# Side-chain requirements for a minibinder against a bacterial DNA methylase

The chemical problem at this site is one of mixed character. Aromatic and aliphatic side chains lie among charged groups, so a binder must cover nonpolar surface without stranding polar atoms away from water. The target is a C-5 cytosine-specific DNA methylase family protein from the Bacillus cereus group, possibly a single domain of it.

Target sequence: MYGINSLSKQQIESLREYMIIFENVEGLKNLKNKESLQEILYRFEKFLYQNEFILNFDYISWGKTEKVDRYIKNENVVKEANLITIKKLLTYHLRMNRFYEGYLCDVIYIGHMSCIIRRLMKIAKDTLNNN

The 94-residue starting minibinder: DADFRRRLRDELDEQLREWESDYRRLKAEGYLDDGPFGELSPEARARNIARAAYQLGQDGLSPEERRERAPDVREAAAEVYDRALAFARRVEAQ

The two are predicted to dock like this:
């Protein structure tokens, strides 16, 4: 069931909101007590699950084979990834966050999460423009 | 509420069992020795799953309910921490 699907307009708008939040790295590092970065990350995680961006697959084997560090270190690899690969990458990061304190924070701080979201939005825009 | 505490702990037990299974696999594959963002201690890993447990316990609660249930959720998350830490130390000792 997890083939390539076009994103809904509602999904695209939500992704844009998260992209804006995550691009403001200095704002995230200086968050006041009203809402912690961890609460933002939890809501983002729930959003990803609720909108079918998280896949049920062997992320451990995939991460080894694909050498996920390639995606982290090279923005161009992310910019050319297809939708399924982006969903696998998101899944990998959410799962690894359960084993590394601050993992998602660091993924965001280095700009990798924003790169992923931009790629998702470009895939969605290309789909809408071709329809 | 005793029903809330029971349901919370049942769900956290399931999450912890899944986490333990993945832990063994990641350790066997060498992932837990090197992280893309540095080396992690068993304590850091236990804190991370405990934080996720706390967030899960707060899920779906109104602000008033979050305050009311916070002691129960905090206690359940602390139990997850203790269990996860003991597990991680046993795996790392092998």

All structures and binding effects described here are computed; none is measured. Each mutant is built on, and compared with, the best design so far, called the incumbent. Mutations always refer to the binder.

## Helix 1 and the start of the loop

Here D22F is examined. Predicted binding is greatly diminished. Asp22, in helix 1, hydrogen-bonds to target Tyr59 and lies against Ile60 and Phe99. Phenylalanine adds bulk and cannot make that bond, which may explain why the mutant has no reliable pose.

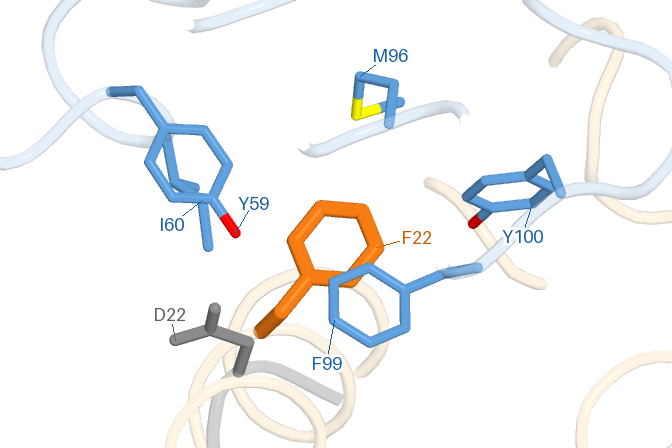
D22F beside target Tyr59, Ile60 and Phe99, with the old side chain gray, the new one orange and target residues blue. Throughout, dashed lines are the polar contacts of just the one model drawn; the text follows the consensus of the predictions, so the two can differ.

For Y23W/Y31D, the predicted outcome is a large loss of affinity. Tyr23, in helix 1, rests on target Phe99, while Tyr31, in the loop, lies against Lys64 and hydrogen-bonds to its backbone. One ring grows and the other disappears, and the resulting complex is too uncertain to apportion blame.

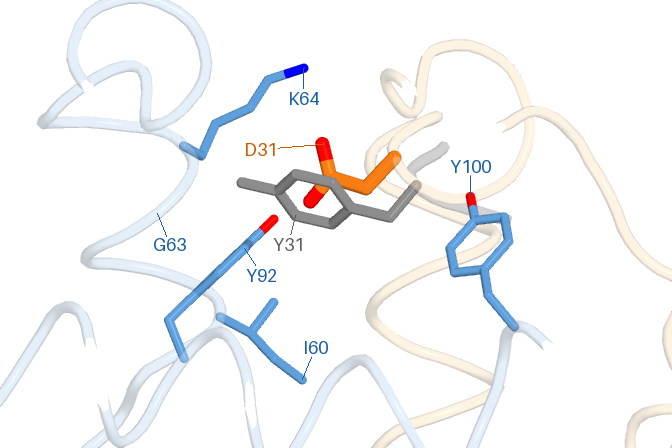
Y31D with target Ile60, Lys64, Tyr92 and Tyr100.

## Helix 2 and the surrounding contacts

The call for R47L is that modelled binding is down. Arg47, in helix 2, forms a salt bridge with target Glu101, whereas leucine finds no stable partner. Although other contacts also rearrange, losing the complementary charge is the likeliest cause.

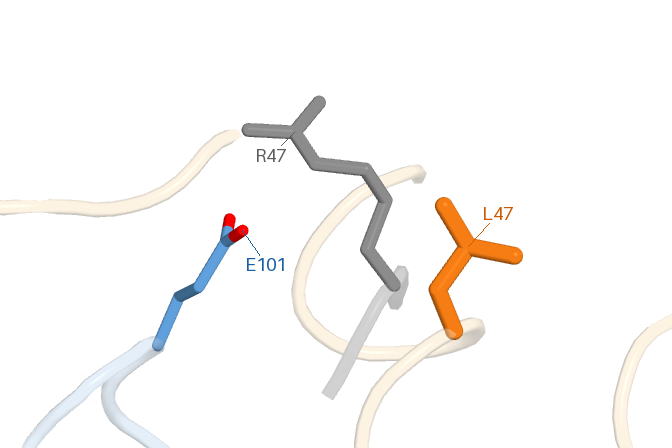
R47L beside target Glu101.

Next, G38M/R66H is examined. Predicted binding is essentially unaffected. Loop position 38 only grazes the target with either residue, and position 66, in helix 3, makes no lasting contact. The hydrogen bond from binder Arg51 to target Gln38 disappears, suggesting that it is dispensable. The incumbent stays.

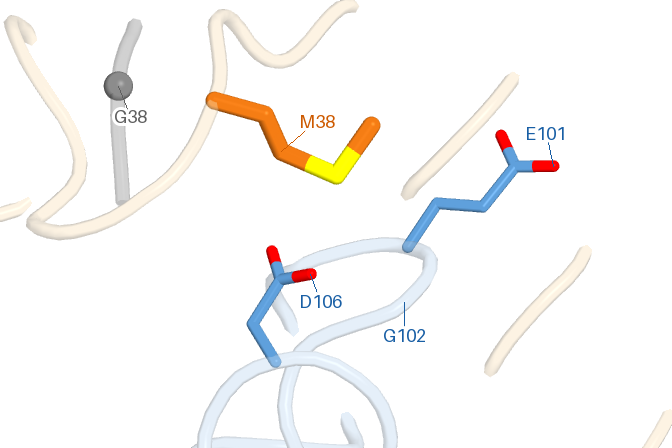
G38M near target Glu101, Gly102 and Asp106.

G35I/R51Q gives a large predicted loss of affinity. Gly35, in the loop, merely brushes target Tyr100, and Arg51, in helix 2, bonds to target Gln38. No dependable pose emerges. Since that bond appears expendable, a branched residue may be restricting the loop, but neither mutation is tested alone.

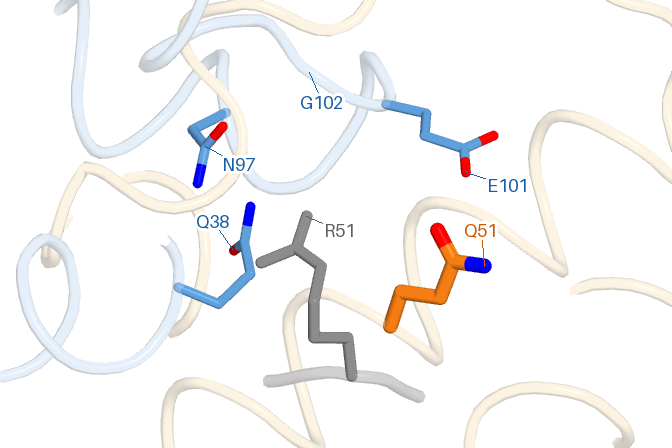
R51Q laid onto the earlier design's pose, with target Gln38, Asn97 and Glu101.

With L26N/I49K, modelled binding is sharply down. Leu26, in helix 1, fits against target Ile60, Met96 and Phe99, while Ile49, in helix 2, scarcely reaches Arg98. An amide in that nonpolar cluster and a lysine near an arginine are both plausible liabilities; the uncertain pose cannot distinguish them.

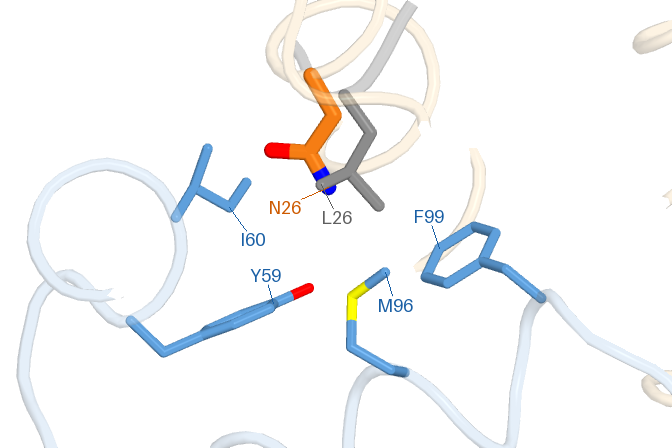
L26N laid onto the earlier design's pose, with target Ile60, Met96 and Phe99.

Here R51I/Q55N, both in helix 2, is examined. Predicted binding is diminished. Ile51 gives up the arginine's contact with target Gln38. Asn55 stays against target Tyr42, as glutamine does, and adds a backbone hydrogen bond. Binder Tyr31 also loses its bond to target Lys64, so the cost may be distributed.

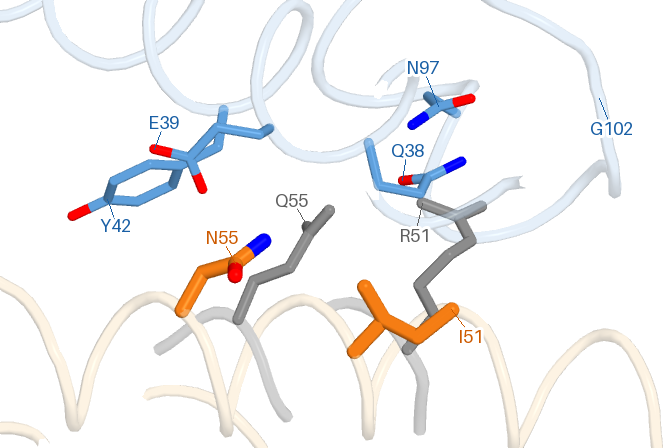
R51I/Q55N with target Gln38, Glu39 and Tyr42.

For Y23I, the predicted outcome is a loss of affinity, with no trustworthy pose. This single mutation in helix 1 removes the ring that meets target Phe99. Isoleucine is also nonpolar, so shape or reach probably matters here beyond hydrophobicity.

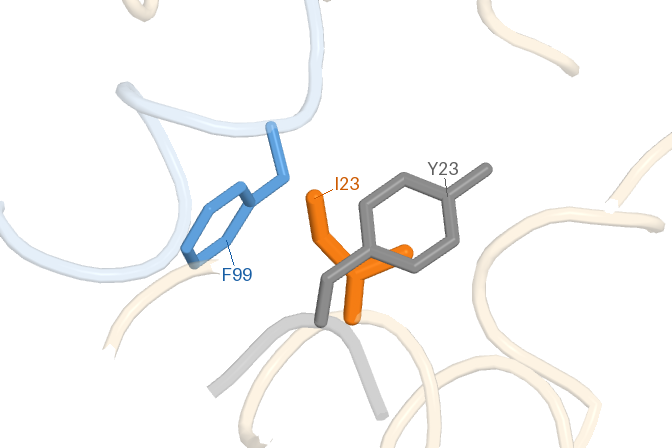
Y23I beside target Phe99.

The call for Y31W/Q55V is that modelled binding is far down. Tryptophan lacks the hydroxyl with which loop residue Tyr31 can bond to the backbone of target Lys64. Valine shortens the side chain facing target Tyr42 and is less suited to helix 2. The complex cannot be placed reliably, leaving either explanation open.

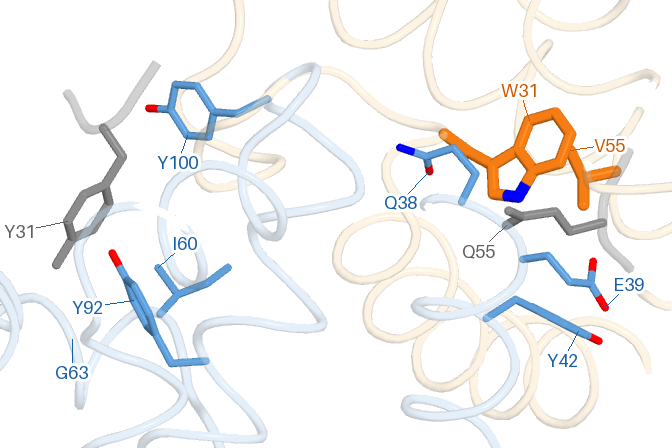
Y31W/Q55V laid onto the earlier design's pose, with target Tyr42, Ile60, Tyr92 and Tyr100.

## The loop and its flanking helices

Now D34L/P36L is examined. Predicted binding is enhanced, and the mutant becomes the incumbent. Neither loop leucine explains this directly: position 34 still only skims target Tyr100, and position 36 loses its faint contacts with Asp69 and Tyr103. Elsewhere, binder Asp22 gains a salt bridge to target Arg98, and binder Leu32 reaches Phe99. Removing a charge and a proline may let the loop settle differently.

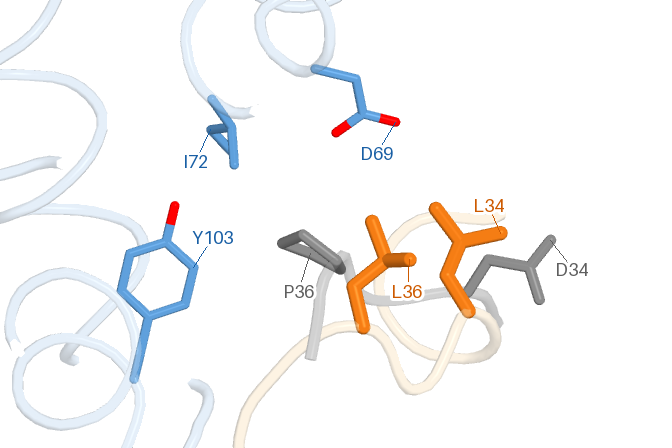
D34L/P36L with target Asp69, Ile72 and Tyr103.

L32N/F37I brings a predicted loss of affinity. In the loop, Leu32 covers target Phe99 and Tyr100, and Phe37 spans Ile72, Tyr103, Asp106 and Ile110. Both replacements keep only glancing contact. Binder Tyr31 shifts toward target Tyr92 and Met96, apparently without making up for the lost nonpolar packing.

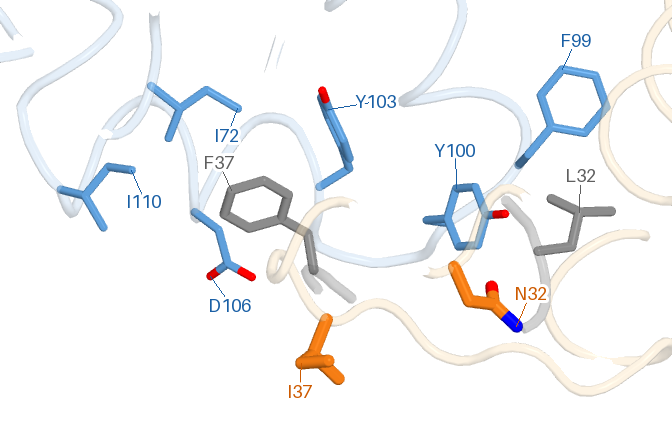
L32N/F37I with target Ile72, Phe99, Tyr100, Tyr103, Asp106 and Ile110.

With D22V/R47K, modelled binding is steeply down, and no credible pose remains. Valine in helix 1 can keep neither the aspartate's hydrogen bond to target Tyr59 nor its salt bridge to Arg98. Lysine in helix 2 preserves the charge facing target Glu101. Given D22F, position 22 is the stronger suspect, though lysine may contribute.

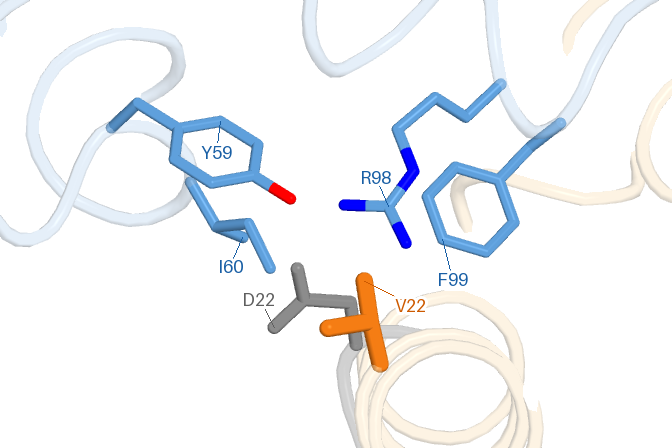
D22V with target Tyr59, Ile60, Arg98 and Phe99.

## Around target residues Asn97 to Glu101

Here N48S is examined. Predicted binding is greatly enhanced, making this the incumbent. Asn48, in helix 2, bonds to the backbone of target Asn97 and lies against Glu101. Serine instead bonds to the Glu101 backbone and rests on Arg98, while binder Arg47 gains packing against Glu101. The shorter polar side chain may allow a closer fit while still satisfying the target's main chain.

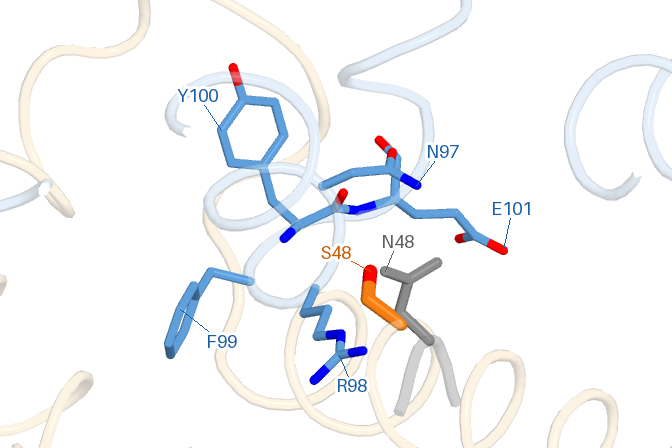
N48S with target Asn97, Arg98 and Glu101.

For E29R/A44L, the predicted outcome is a large loss of affinity. Glu29, in helix 1, pairs with target Lys64, and arginine replaces that attraction with neighbouring positive charges. Leu44, in helix 2, presses on target Glu101, which alanine hardly reaches, and the loop loses backbone hydrogen bonds to Glu101 and Asp106. Repulsion and crowding could both contribute.

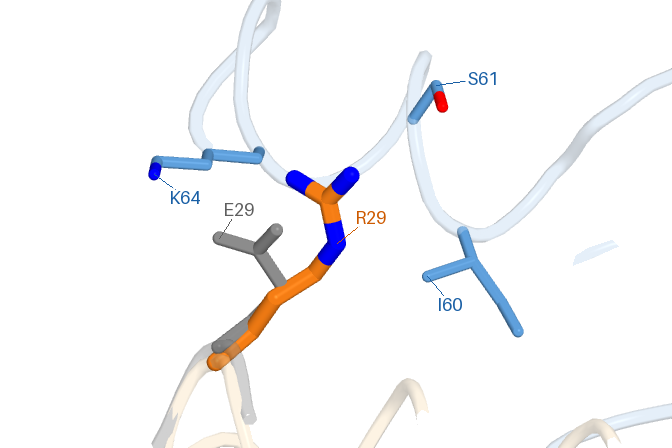
E29R with target Ile60, Ser61 and Lys64.

The call for R45F/S48N, both in helix 2, is that modelled binding is flat. Phe45 lies on target Phe99 as arginine does, and the restored Asn48 bonds to the backbones of target Asn97 and Arg98. Binder Trp19 loses its contact with Phe99. Since serine was earlier favored, the two mutations may offset each other. The incumbent is retained.

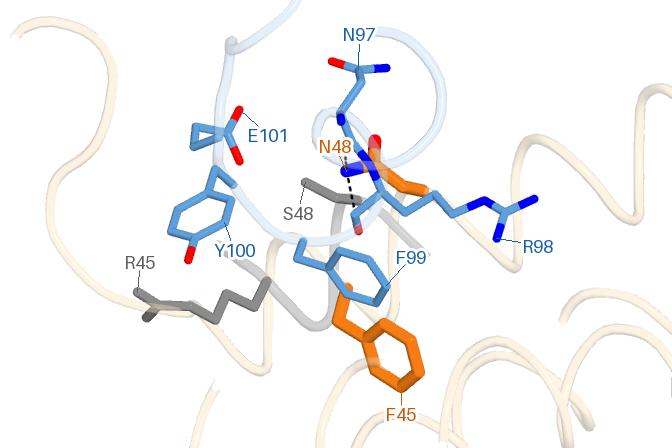
R45F/S48N with target Asn97, Arg98 and Phe99.

Next, R45F/R67E is examined. Predicted binding is enhanced, and both mutations pass into the incumbent. The pose shifts: Phe45 rests on target Phe99 and makes a main-chain hydrogen bond with Arg98. Binder Leu34 reaches target Asp69 and Tyr103, and binder Leu40 meets Phe99, while contacts with Lys64 recede. Position 67, in helix 3, has no stable target contact before or after. Aromatic packing is the more direct explanation, but an effect of the charge reversal cannot be excluded.

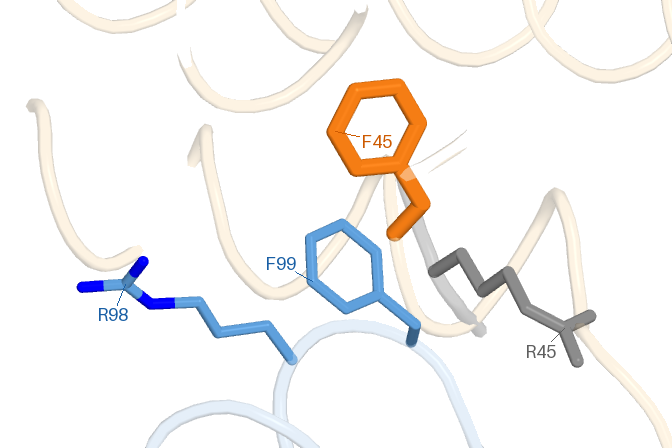
R45F with target Arg98 and Phe99, the old binder laid onto the new pose.

L40N/Q55M produces a large predicted loss of affinity. Loop residue Leu40 covers target Phe99 and Tyr100, but asparagine keeps only Tyr100. Met55, in helix 2, retains the contact with target Tyr42. Binder Trp19 and Leu34 also lose packing, which suggests, without isolating it, a cost of polarity at position 40.

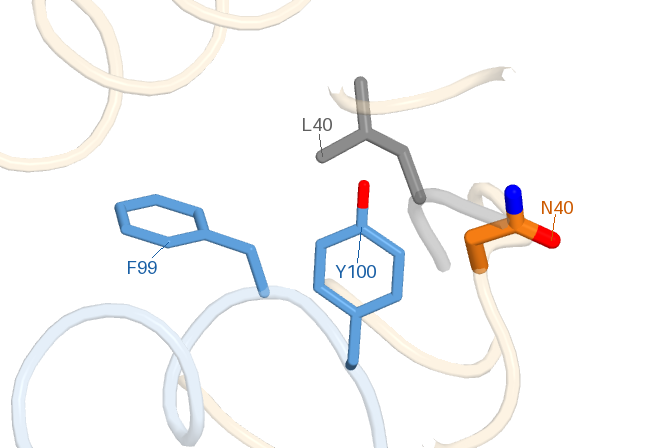
L40N with target Phe99 and Tyr100.

With A44G, modelled binding is far down. Ala44, in helix 2, sets its methyl group against target Tyr100, whereas glycine only brushes Phe99 and Glu101. The main-chain bonds from binder Ser41 to target Phe99 and from binder Phe45 to target Arg98 vanish. The methyl group probably both fills space and steadies the helix.

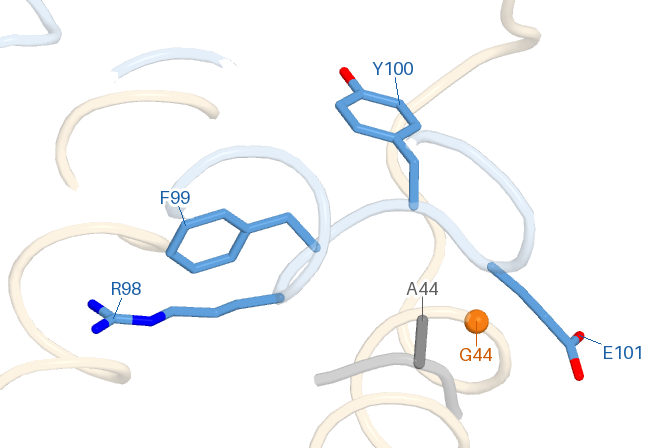
A44G with target Arg98, Phe99, Tyr100 and Glu101.

Here F45Y is examined. Predicted binding is greatly diminished. The ring in helix 2 still meets target Phe99, but binder residues 41, 45 and 48 lose their hydrogen bonds to the target backbone, and Ala44 leaves Tyr100. Arginine was tolerated here in the earlier pose, so the added hydroxyl more likely disturbs a close fit than reveals a ban on polarity.

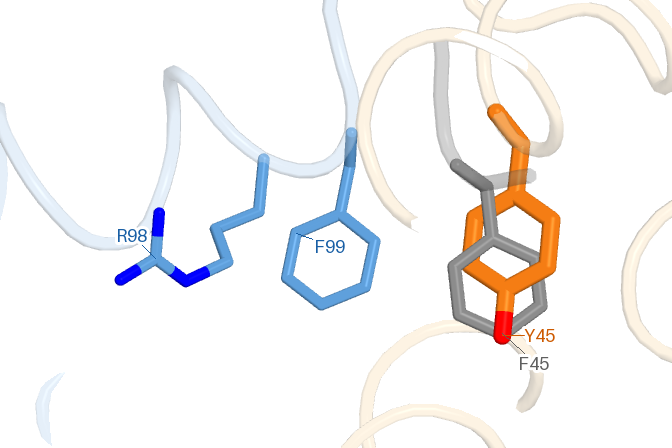
F45Y with target Arg98 and Phe99.

## What the target asks of a binder

The best design carries D34L/P36L/R45F/N48S/R67E. It is predicted to bind far better than the starting design, and its interface is modelled with confidence.

Final sequence: DADFRRRLRDELDEQLREWESDYRRLKAEGYLDLGLFGELSPEAFARSIARAAYQLGQDGLSPEEREERAPDVREAAAEVYDRALAFARRVEAQ

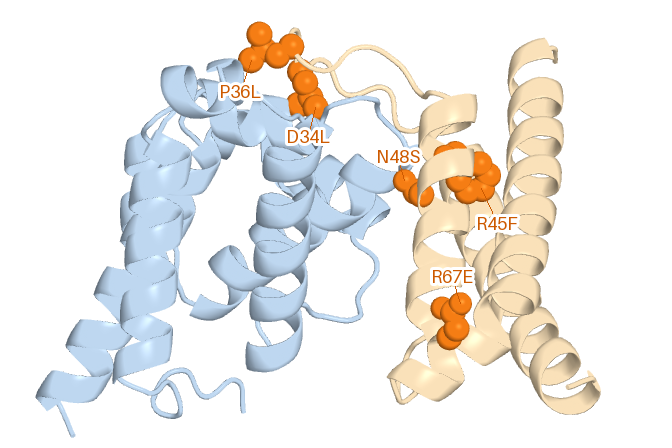
The final complex, with the target pale blue, the binder pale orange and side chains that differ from the start as orange spheres.

The predictions favor a nonpolar enclosure for target Phe99, supplied by binder Trp19, Tyr23, Leu26, Leu40 and Phe45. Single mutations support tyrosine over isoleucine at position 23, phenylalanine over tyrosine at 45, and alanine over glycine at 44, against target Tyr100. In the loop, Leu32, Leu34, Leu36 and Phe37 extend the packing across target Tyr92, Tyr103, Val107 and Ile110, although their individual contributions are unresolved.

Among polar groups, the predictions favor Asp22 bonded to target Tyr59, Arg47 paired with target Glu101, and a small Ser48 against the target backbone near Arg98. Binder Arg25 keeps its salt bridge to target Asp58 but is never varied.

Changes to avoid, on the same computed evidence, include nonpolar replacements at binder positions 22 and 47. Paired mutations also argue, less firmly, against asparagine at 26, 32 or 40, a smaller residue at 37, and positive charge near target Lys64. Around positions 44 and 45, the models favor an exact fit, since removing a methyl group or adding a hydroxyl disrupts the hydrogen bonds to the target's main chain.